User: The surface this nanobody covers on its target, an antibiotic biosynthesis monooxygenase from Actinomycetota, takes in a loop rich in phenylalanine and parts of the neighboring helices.

The target is: MIMRVWRGWTRPEDAADYERYMEEMALPAYGNVEGNLAVYMARRDDGDRVEFAMFTVWDSIEAIERFAGPDYERAVFFPEDERFLVDKELTVSHYEIYGSR

The starting nanobody is: EVQLVESGGGLVQPGGSLRLSCAASGRLDGLYWVGWYRQAPGKGRELVAGILVANGFTGYADSVKGRFTISRDNAKNTLYLQMNSLRPEDTAVYYCAFMLHEDDEDRLELYDYWGQGTLVTVSS

Predicted complex (target, then binder):
């Protein structure tokens, strides 16, 4: 199993709207992909910004390619990300999951 | 630079159908989202339907699900919106949008391109 991790940042006044946007737009996009096992959307305060993190779990790199295309280490952006994000990761980290409870 | 030209709008009776087209020209490298948006008088622009290019996922506004169908002809760089069972509340200026990221080594910039809009009026 593979965990894919992306991070982006908003202004504090935009954070609640971005939470809703990600729930409405991002979750369905993942749910239509064979081999997506889980999606965790998380946030934390980061000084004068709010950090958002997408932790997604996949059964294979091939499954990730069905979501992100053959250049799967590049971030996938949704249409309103430009409006909300003041900073963002352009490449996405991938971890082999070697344990869980 | 990308240029978008919408066509297919017009006046139609309730229950009728229209098909909108959006022809794109220019460099489309990095295209990640294509969509139809609409703006009724005195309201903000809202998403009607869109396609996430990487995996083909289509999203529809709840108000149009089952009535509208978005489709894309990649060979012609043309985006379509088939609108069936039209209602007066579908009256709006419809815009297509193509959203690209430009890949400059480790830097990605996000850009959106919009057409000038095509008017759809649904009136008895």

How does it sit there?

Model: Every structure here is modelled, so each effect on binding is a prediction and not a measurement. Numbering runs sequentially along each chain, with no antibody scheme. The binder's CDR1 lies against target F77, F78 and P79 and reaches M25. CDR2 covers target P28, A29, N32, F67, A68, V76 and F78, while CDR3 meets R74, P79, E82, K88 and L90. Each variant is compared with the reference, meaning the best design so far.

User: What does the binder mutation N55->V do in CDR2?

Model: It is computed to be unfavorable. N55 rests against target F67, whereas the valine variant has no reliable placement. Valine lacks the polar amide and branches close to the backbone, and either may suit this site poorly.

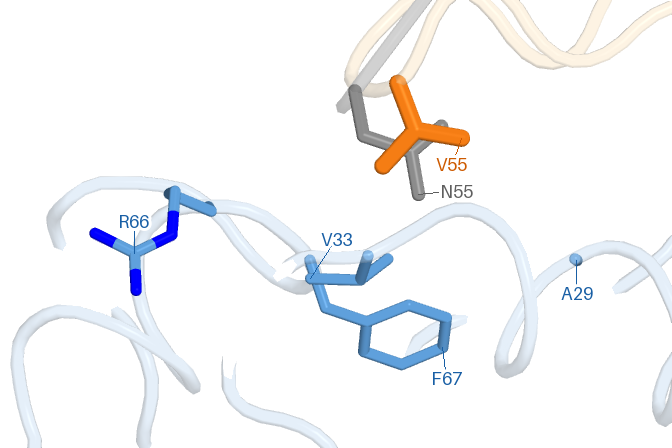
Binder N55->V near target A29, V33, R66 and F67, with the old side chain gray, the new one orange and target residues blue. Each close-up shows one of several predicted models, with close polar atoms joined by dashes; the text goes by what most predictions agree on, which may be fewer bonds.

User: And Y32->R, in the binder's CDR1?

Model: The modelled interaction gets weaker. The tyrosine lies against target F77 and F78, and with arginine the complex cannot be placed with confidence. A long, positive side chain may be unwelcome beside these rings and the nearby target R74.

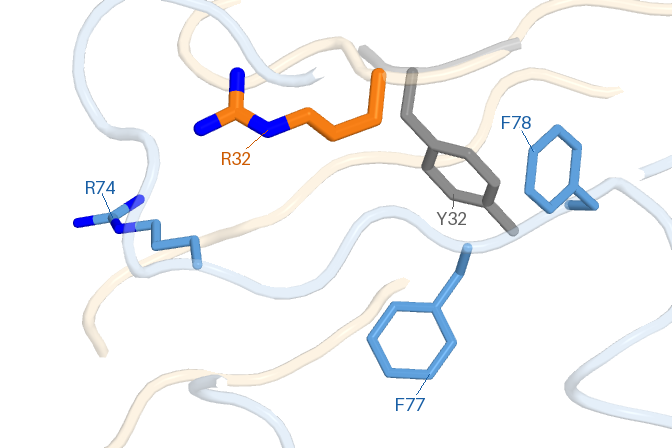
Binder Y32->R with target R74, F77 and F78.

User: What about N55->Q?

Model: That variant is inferior by the score. Its pose is uncertain, so the contact with target F67 cannot be followed. Glutamine keeps the amide but adds a carbon, which suggests that reach matters here.

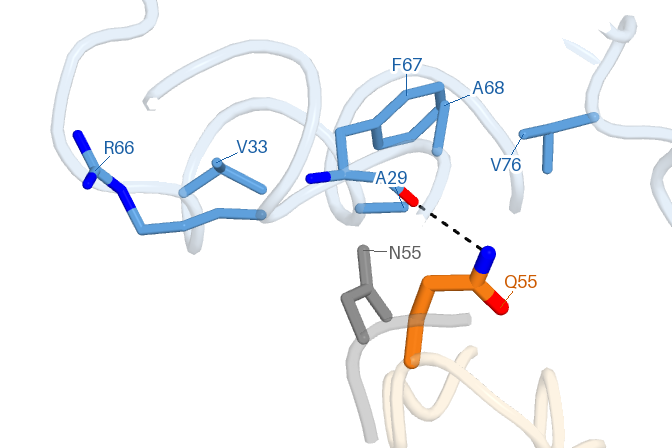
Binder N55->Q among target A29, V33, R66, F67, A68 and V76.

User: How does D106->Q fare in CDR3?

Model: The score is essentially unchanged, and the reference stays. D106 only grazes target L90, so its charge may matter little, though the lack of a dependable pose for the variant leaves that in doubt.

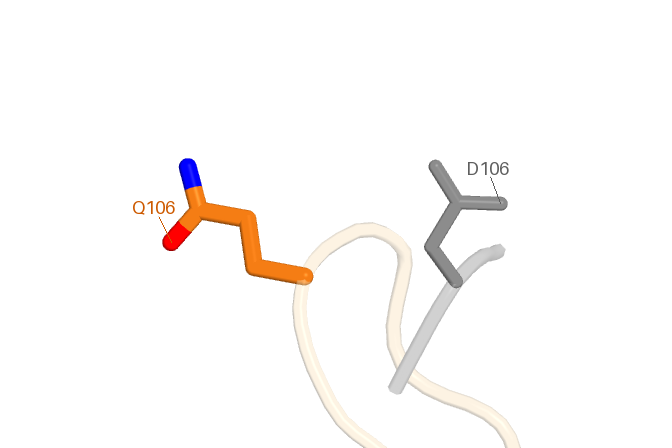
Binder D106->Q laid onto the earlier design's pose, with no target residue close enough to be drawn.

User: Suppose the mutation is N55->L.

Model: It is predicted to destabilize the complex. No trustworthy pose replaces the one with asparagine against target F67. Leucine has a similar shape but cannot hydrogen bond, so a greasy surface alone seems insufficient.

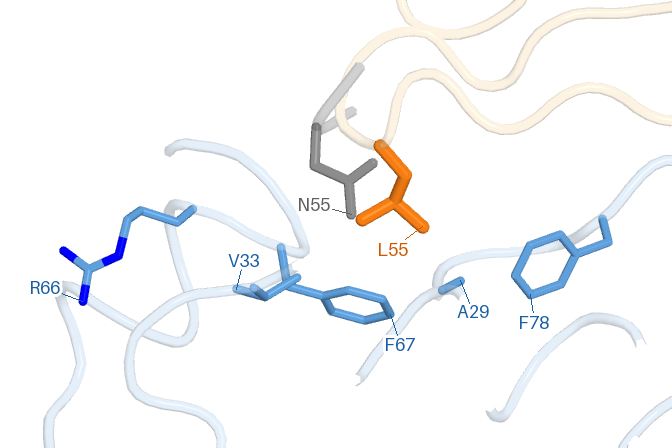
Binder N55->L beside target A29, V33, R66, F67 and F78.

User: What happens with F57->Y in CDR2?

Model: The modelled interaction is about as strong as before, so the reference stands. Both rings lie on target P28, A29 and N32, and the added hydroxyl gains no evident partner. Elsewhere, binder L110 loses touch with target K88.

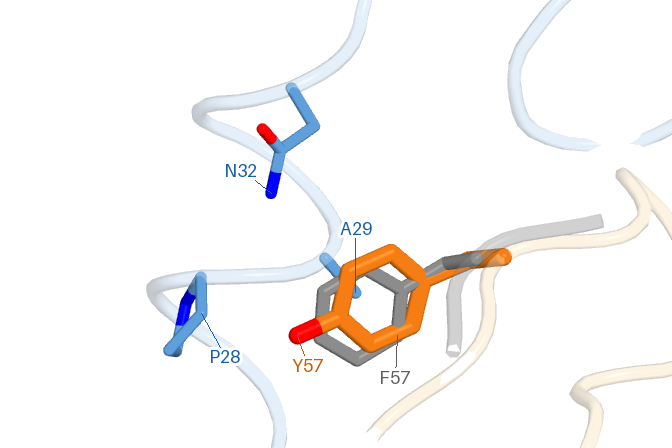
Binder F57->Y against target P28, A29 and N32.

User: And H101->Y in CDR3?

Model: This is computed to be favorable, and the variant becomes the reference. The histidine's hydrogen bond to target R74 gives way to a tyrosine lying against that residue. A broader aromatic ring may suit the arginine's flat, charged end, enough to outweigh binder F57 slipping off target N32.

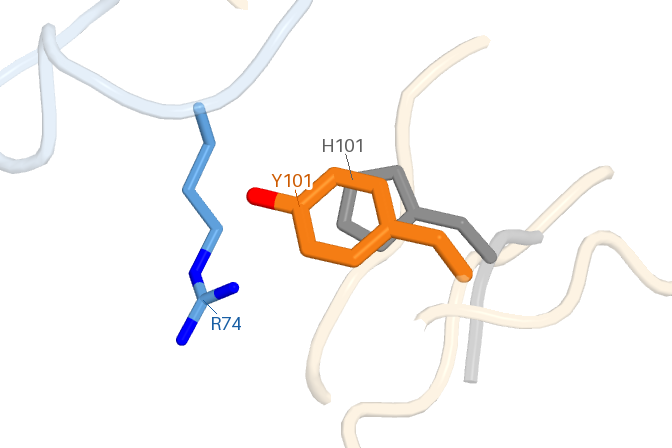
Binder H101->Y next to target R74.

User: With Y101 in place, what does N55->L do?

Model: The modelled interaction gets much weaker. Asparagine still touches target F67 in this reference, and leucine again leaves the pose unresolved. The apparent preference for a short amide holds in both backgrounds.

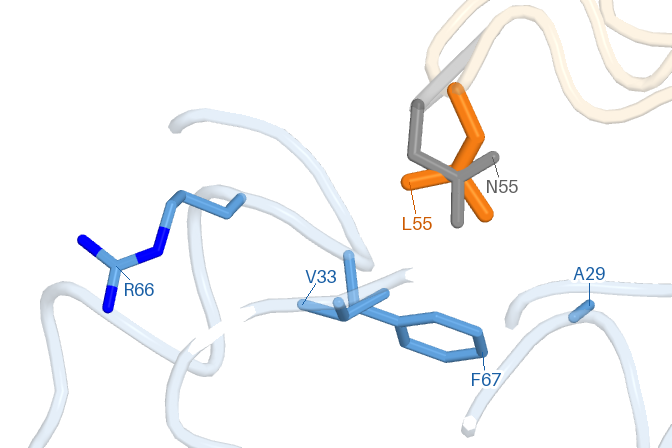
Binder N55->L in the Y101 background, near target A29, V33, R66 and F67.

User: How about F57->L?

Model: It is predicted to destabilize the complex greatly. The phenylalanine covers target P28 and A29, while the leucine variant finds no convincing position. Since tyrosine is tolerated, this helix face probably needs a flat ring more than hydrophobicity alone.

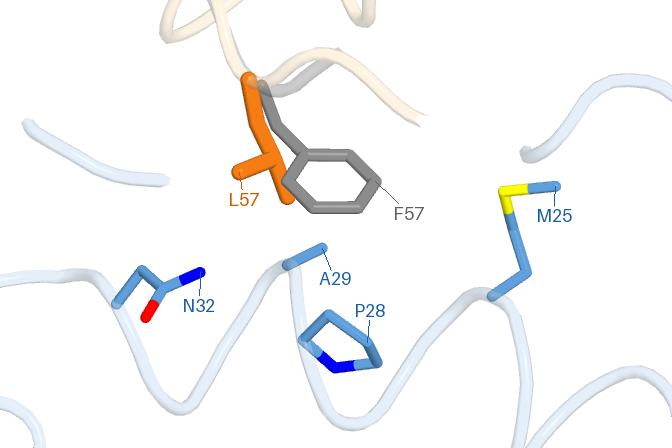
Binder F57->L with target M25, P28, A29 and N32.

User: What comes of Y32->E in the binder?

Model: It is computed to be roughly neutral and is not kept. The ring's contacts with target F77 and F78 are exchanged for a hydrogen bond to the F77 backbone. Binder framework residues join in, Y37 bonding to the backbone of target P79 and L47 leaning on that proline. Binder M99 moves from P79 to F77, and L110 leaves target K88. The gains and losses appear to cancel.

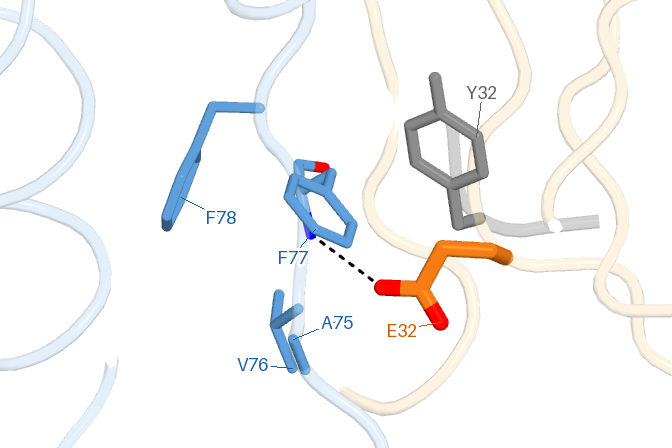
Binder Y32->E alongside target A75, V76, F77 and F78.

User: And Y32->N at the same position?

Model: The variant is superior by the score and takes over as the reference. Asparagine also trades the ring contacts for a bond to the target F77 backbone. Binder Y37 and L47 again engage target P79, while M99 leaves P79 and L110 leaves K88. This time binder Y101 also gains a hydrogen bond to the target A75 backbone. A short, neutral side chain may let the loops settle more snugly than glutamate does.

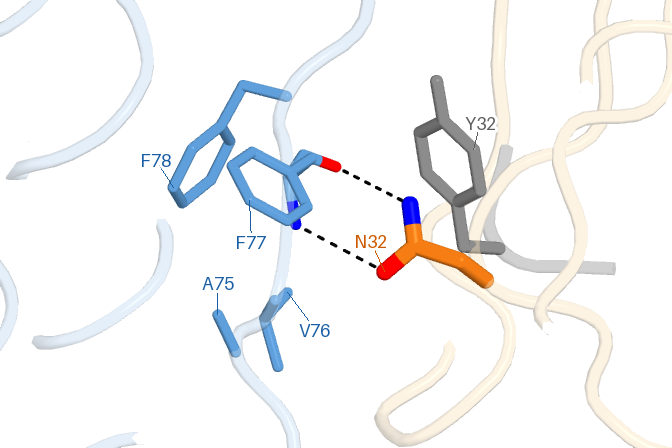
Binder Y32->N alongside target A75, V76, F77 and F78.

User: What is the effect of Y101->G?

Model: It is computed to be highly unfavorable. Y101 now touches target R74, F77 and L90 and hydrogen bonds to the backbones of A75 and L90. Glycine removes the entire side chain and probably loosens CDR3, and no reliable pose remains.

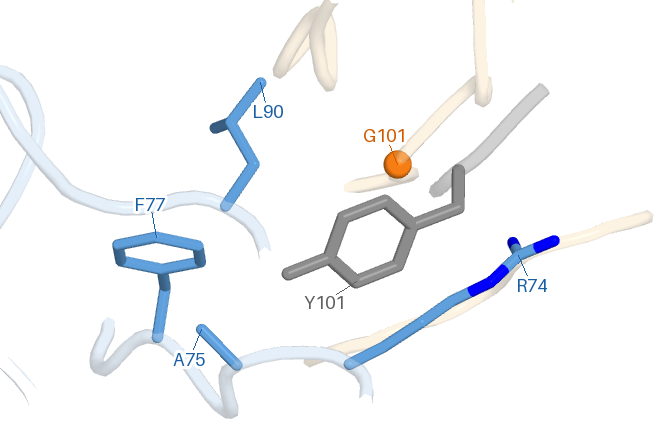
Binder Y101->G amid target R74, A75, F77 and L90.

User: What if the binder has N32->Q?

Model: The modelled interaction gets weaker. Glutamine keeps the bond to the target F77 backbone and adds contact with V76, but its extra length seems to shift its neighbors. Binder Y37 and N55 lose hydrogen bonds to the backbones of target P79 and F67, respectively, although Y37 still touches P79. Binder L52 moves from target F78 to F67, and W33 picks up F78.

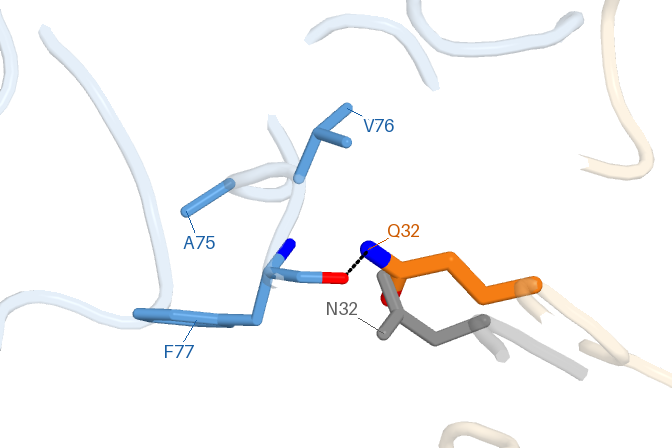
Binder N32->Q by target A75, V76 and F77.

User: How does L52->W do in CDR2?

Model: It is inferior by the score. Tryptophan keeps leucine's contacts with target V76 and F78 and even adds a hydrogen bond to the F77 backbone. However, binder F57 loses target P28, Y101 loses its bond to the L90 backbone, and L108 comes away from L90. The bulky ring may gain locally while prying at the rest of the interface.

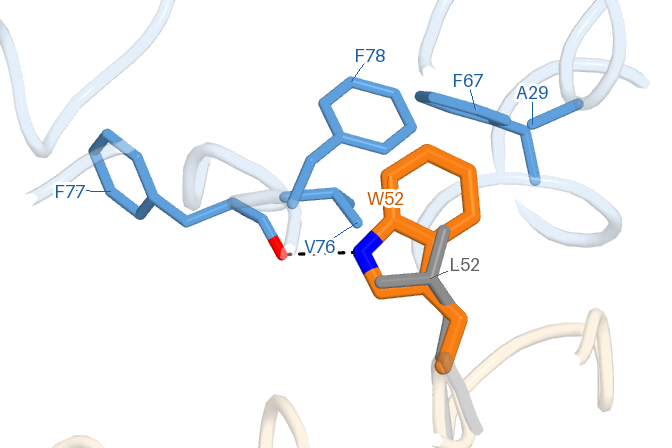
Binder L52->W among target A29, F67, V76, F77 and F78.

User: And D103->E in CDR3?

Model: The predicted stability hardly moves, and D103 stays. Either acid forms a salt bridge with target R74, whose flexible side chain can presumably accommodate both lengths.

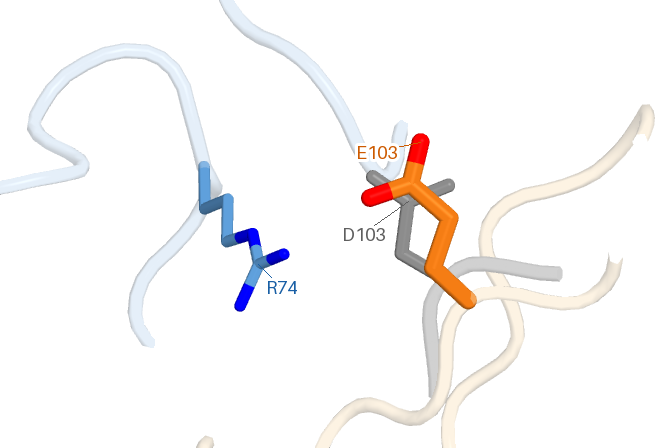
Binder D103->E facing target R74.

User: What does Y101->D give?

Model: A far weaker modelled interaction, with no dependable pose. Aspartate could in principle pair with target R74, but it cannot reproduce the ring's spread across R74, F77 and L90, and the backbone bonds to A75 and L90 may go too. Together with glycine, this suggests that the position needs a sizeable ring.

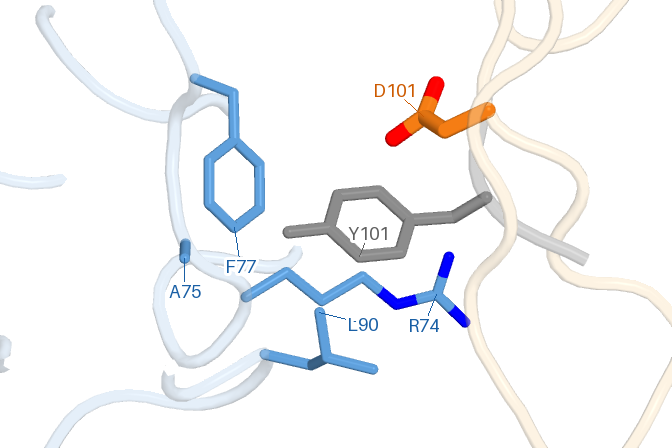
Binder Y101->D amid target R74, A75, F77 and L90.

User: What about D112->L in CDR3?

Model: It is predicted to stabilize the complex greatly, making this variant the reference. D112 holds a negative charge close to target E82, whereas leucine rests against that glutamate, so relief of repulsion is a likely cause. Binder N32 also gains a bond to the target A75 backbone and W33 reaches F78, while L52 lets go of V76 and Y101 of F77.

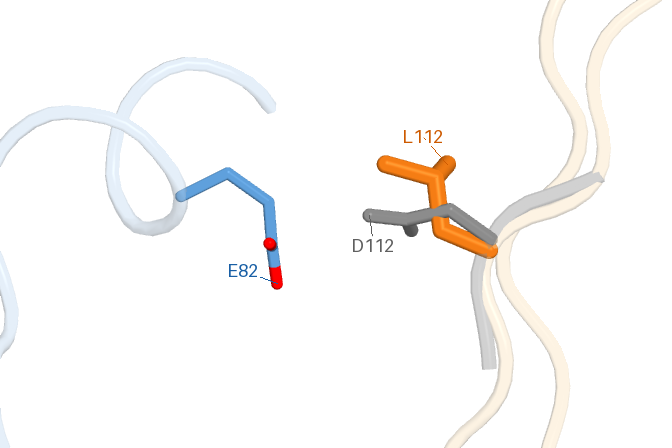
Binder D112->L beside target E82.

User: And N32->H in the binder?

Model: That variant is markedly inferior by the score. Asparagine bonds to the backbones of both target A75 and F77; histidine keeps only the F77 bond and presses on V76. Binder L52 and Y101 regain target V76 and F77, respectively, but W33 loses F78, and both M99 and L112 lose E82. The ring apparently cannot match the small amide's fit.

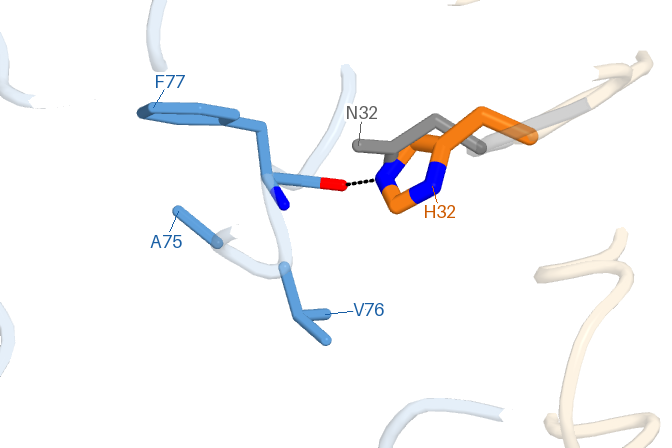
Binder N32->H by target A75, V76 and F77.

User: Which design comes out best overall?

Model: The one carrying H101->Y, Y32->N and D112->L. It is far superior to the start by the score, and its interface is modelled with confidence.

Its sequence is: EVQLVESGGGLVQPGGSLRLSCAASGRLDGLNWVGWYRQAPGKGRELVAGILVANGFTGYADSVKGRFTISRDNAKNTLYLQMNSLRPEDTAVYYCAFMLYEDDEDRLELYLYWGQGTLVTVSS

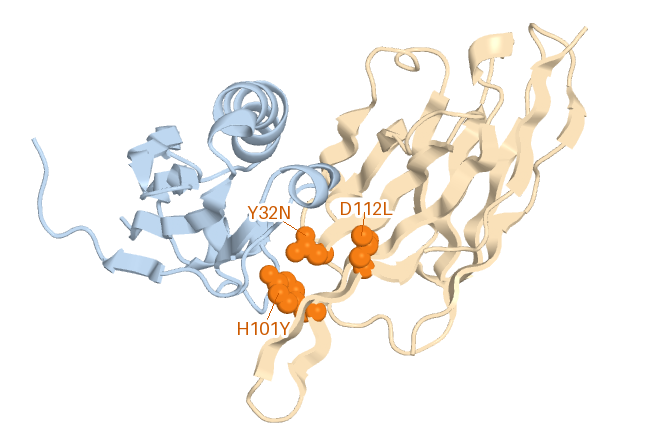
The whole final complex, with the target pale blue, the binder pale orange and the side chains that differ from the start as orange spheres.

User: So what does this target want from a binder?

Model: The predictions favor close polar pairing with the backbone of its R74 to F78 loop, surrounded by aromatic and aliphatic contacts. At binder position 32 they favor asparagine, bonding to target A75 and F77. At 101 they favor tyrosine, lying on target R74 and L90 and bonding to the A75 and L90 backbones. Position 55 does best with asparagine at target F67, and 57 with phenylalanine or tyrosine over target P28 and A29. Either acid serves at 103 opposite target R74, while leucine suits 52 beside F78 and 112 beside E82.

Binder W33, Y37 and L47 gather around target P79, and A54, M99, L108 and L110 add further contacts, though no mutation tests their preferences.

The predictions argue against an aspartate facing target E82, removing the rings at binder 57 or 101, tryptophan at 52, and valine, leucine or glutamine at 55. At binder 32, arginine, glutamine and histidine all fall short. A new local contact is predicted to be worth little if it costs the contacts around it.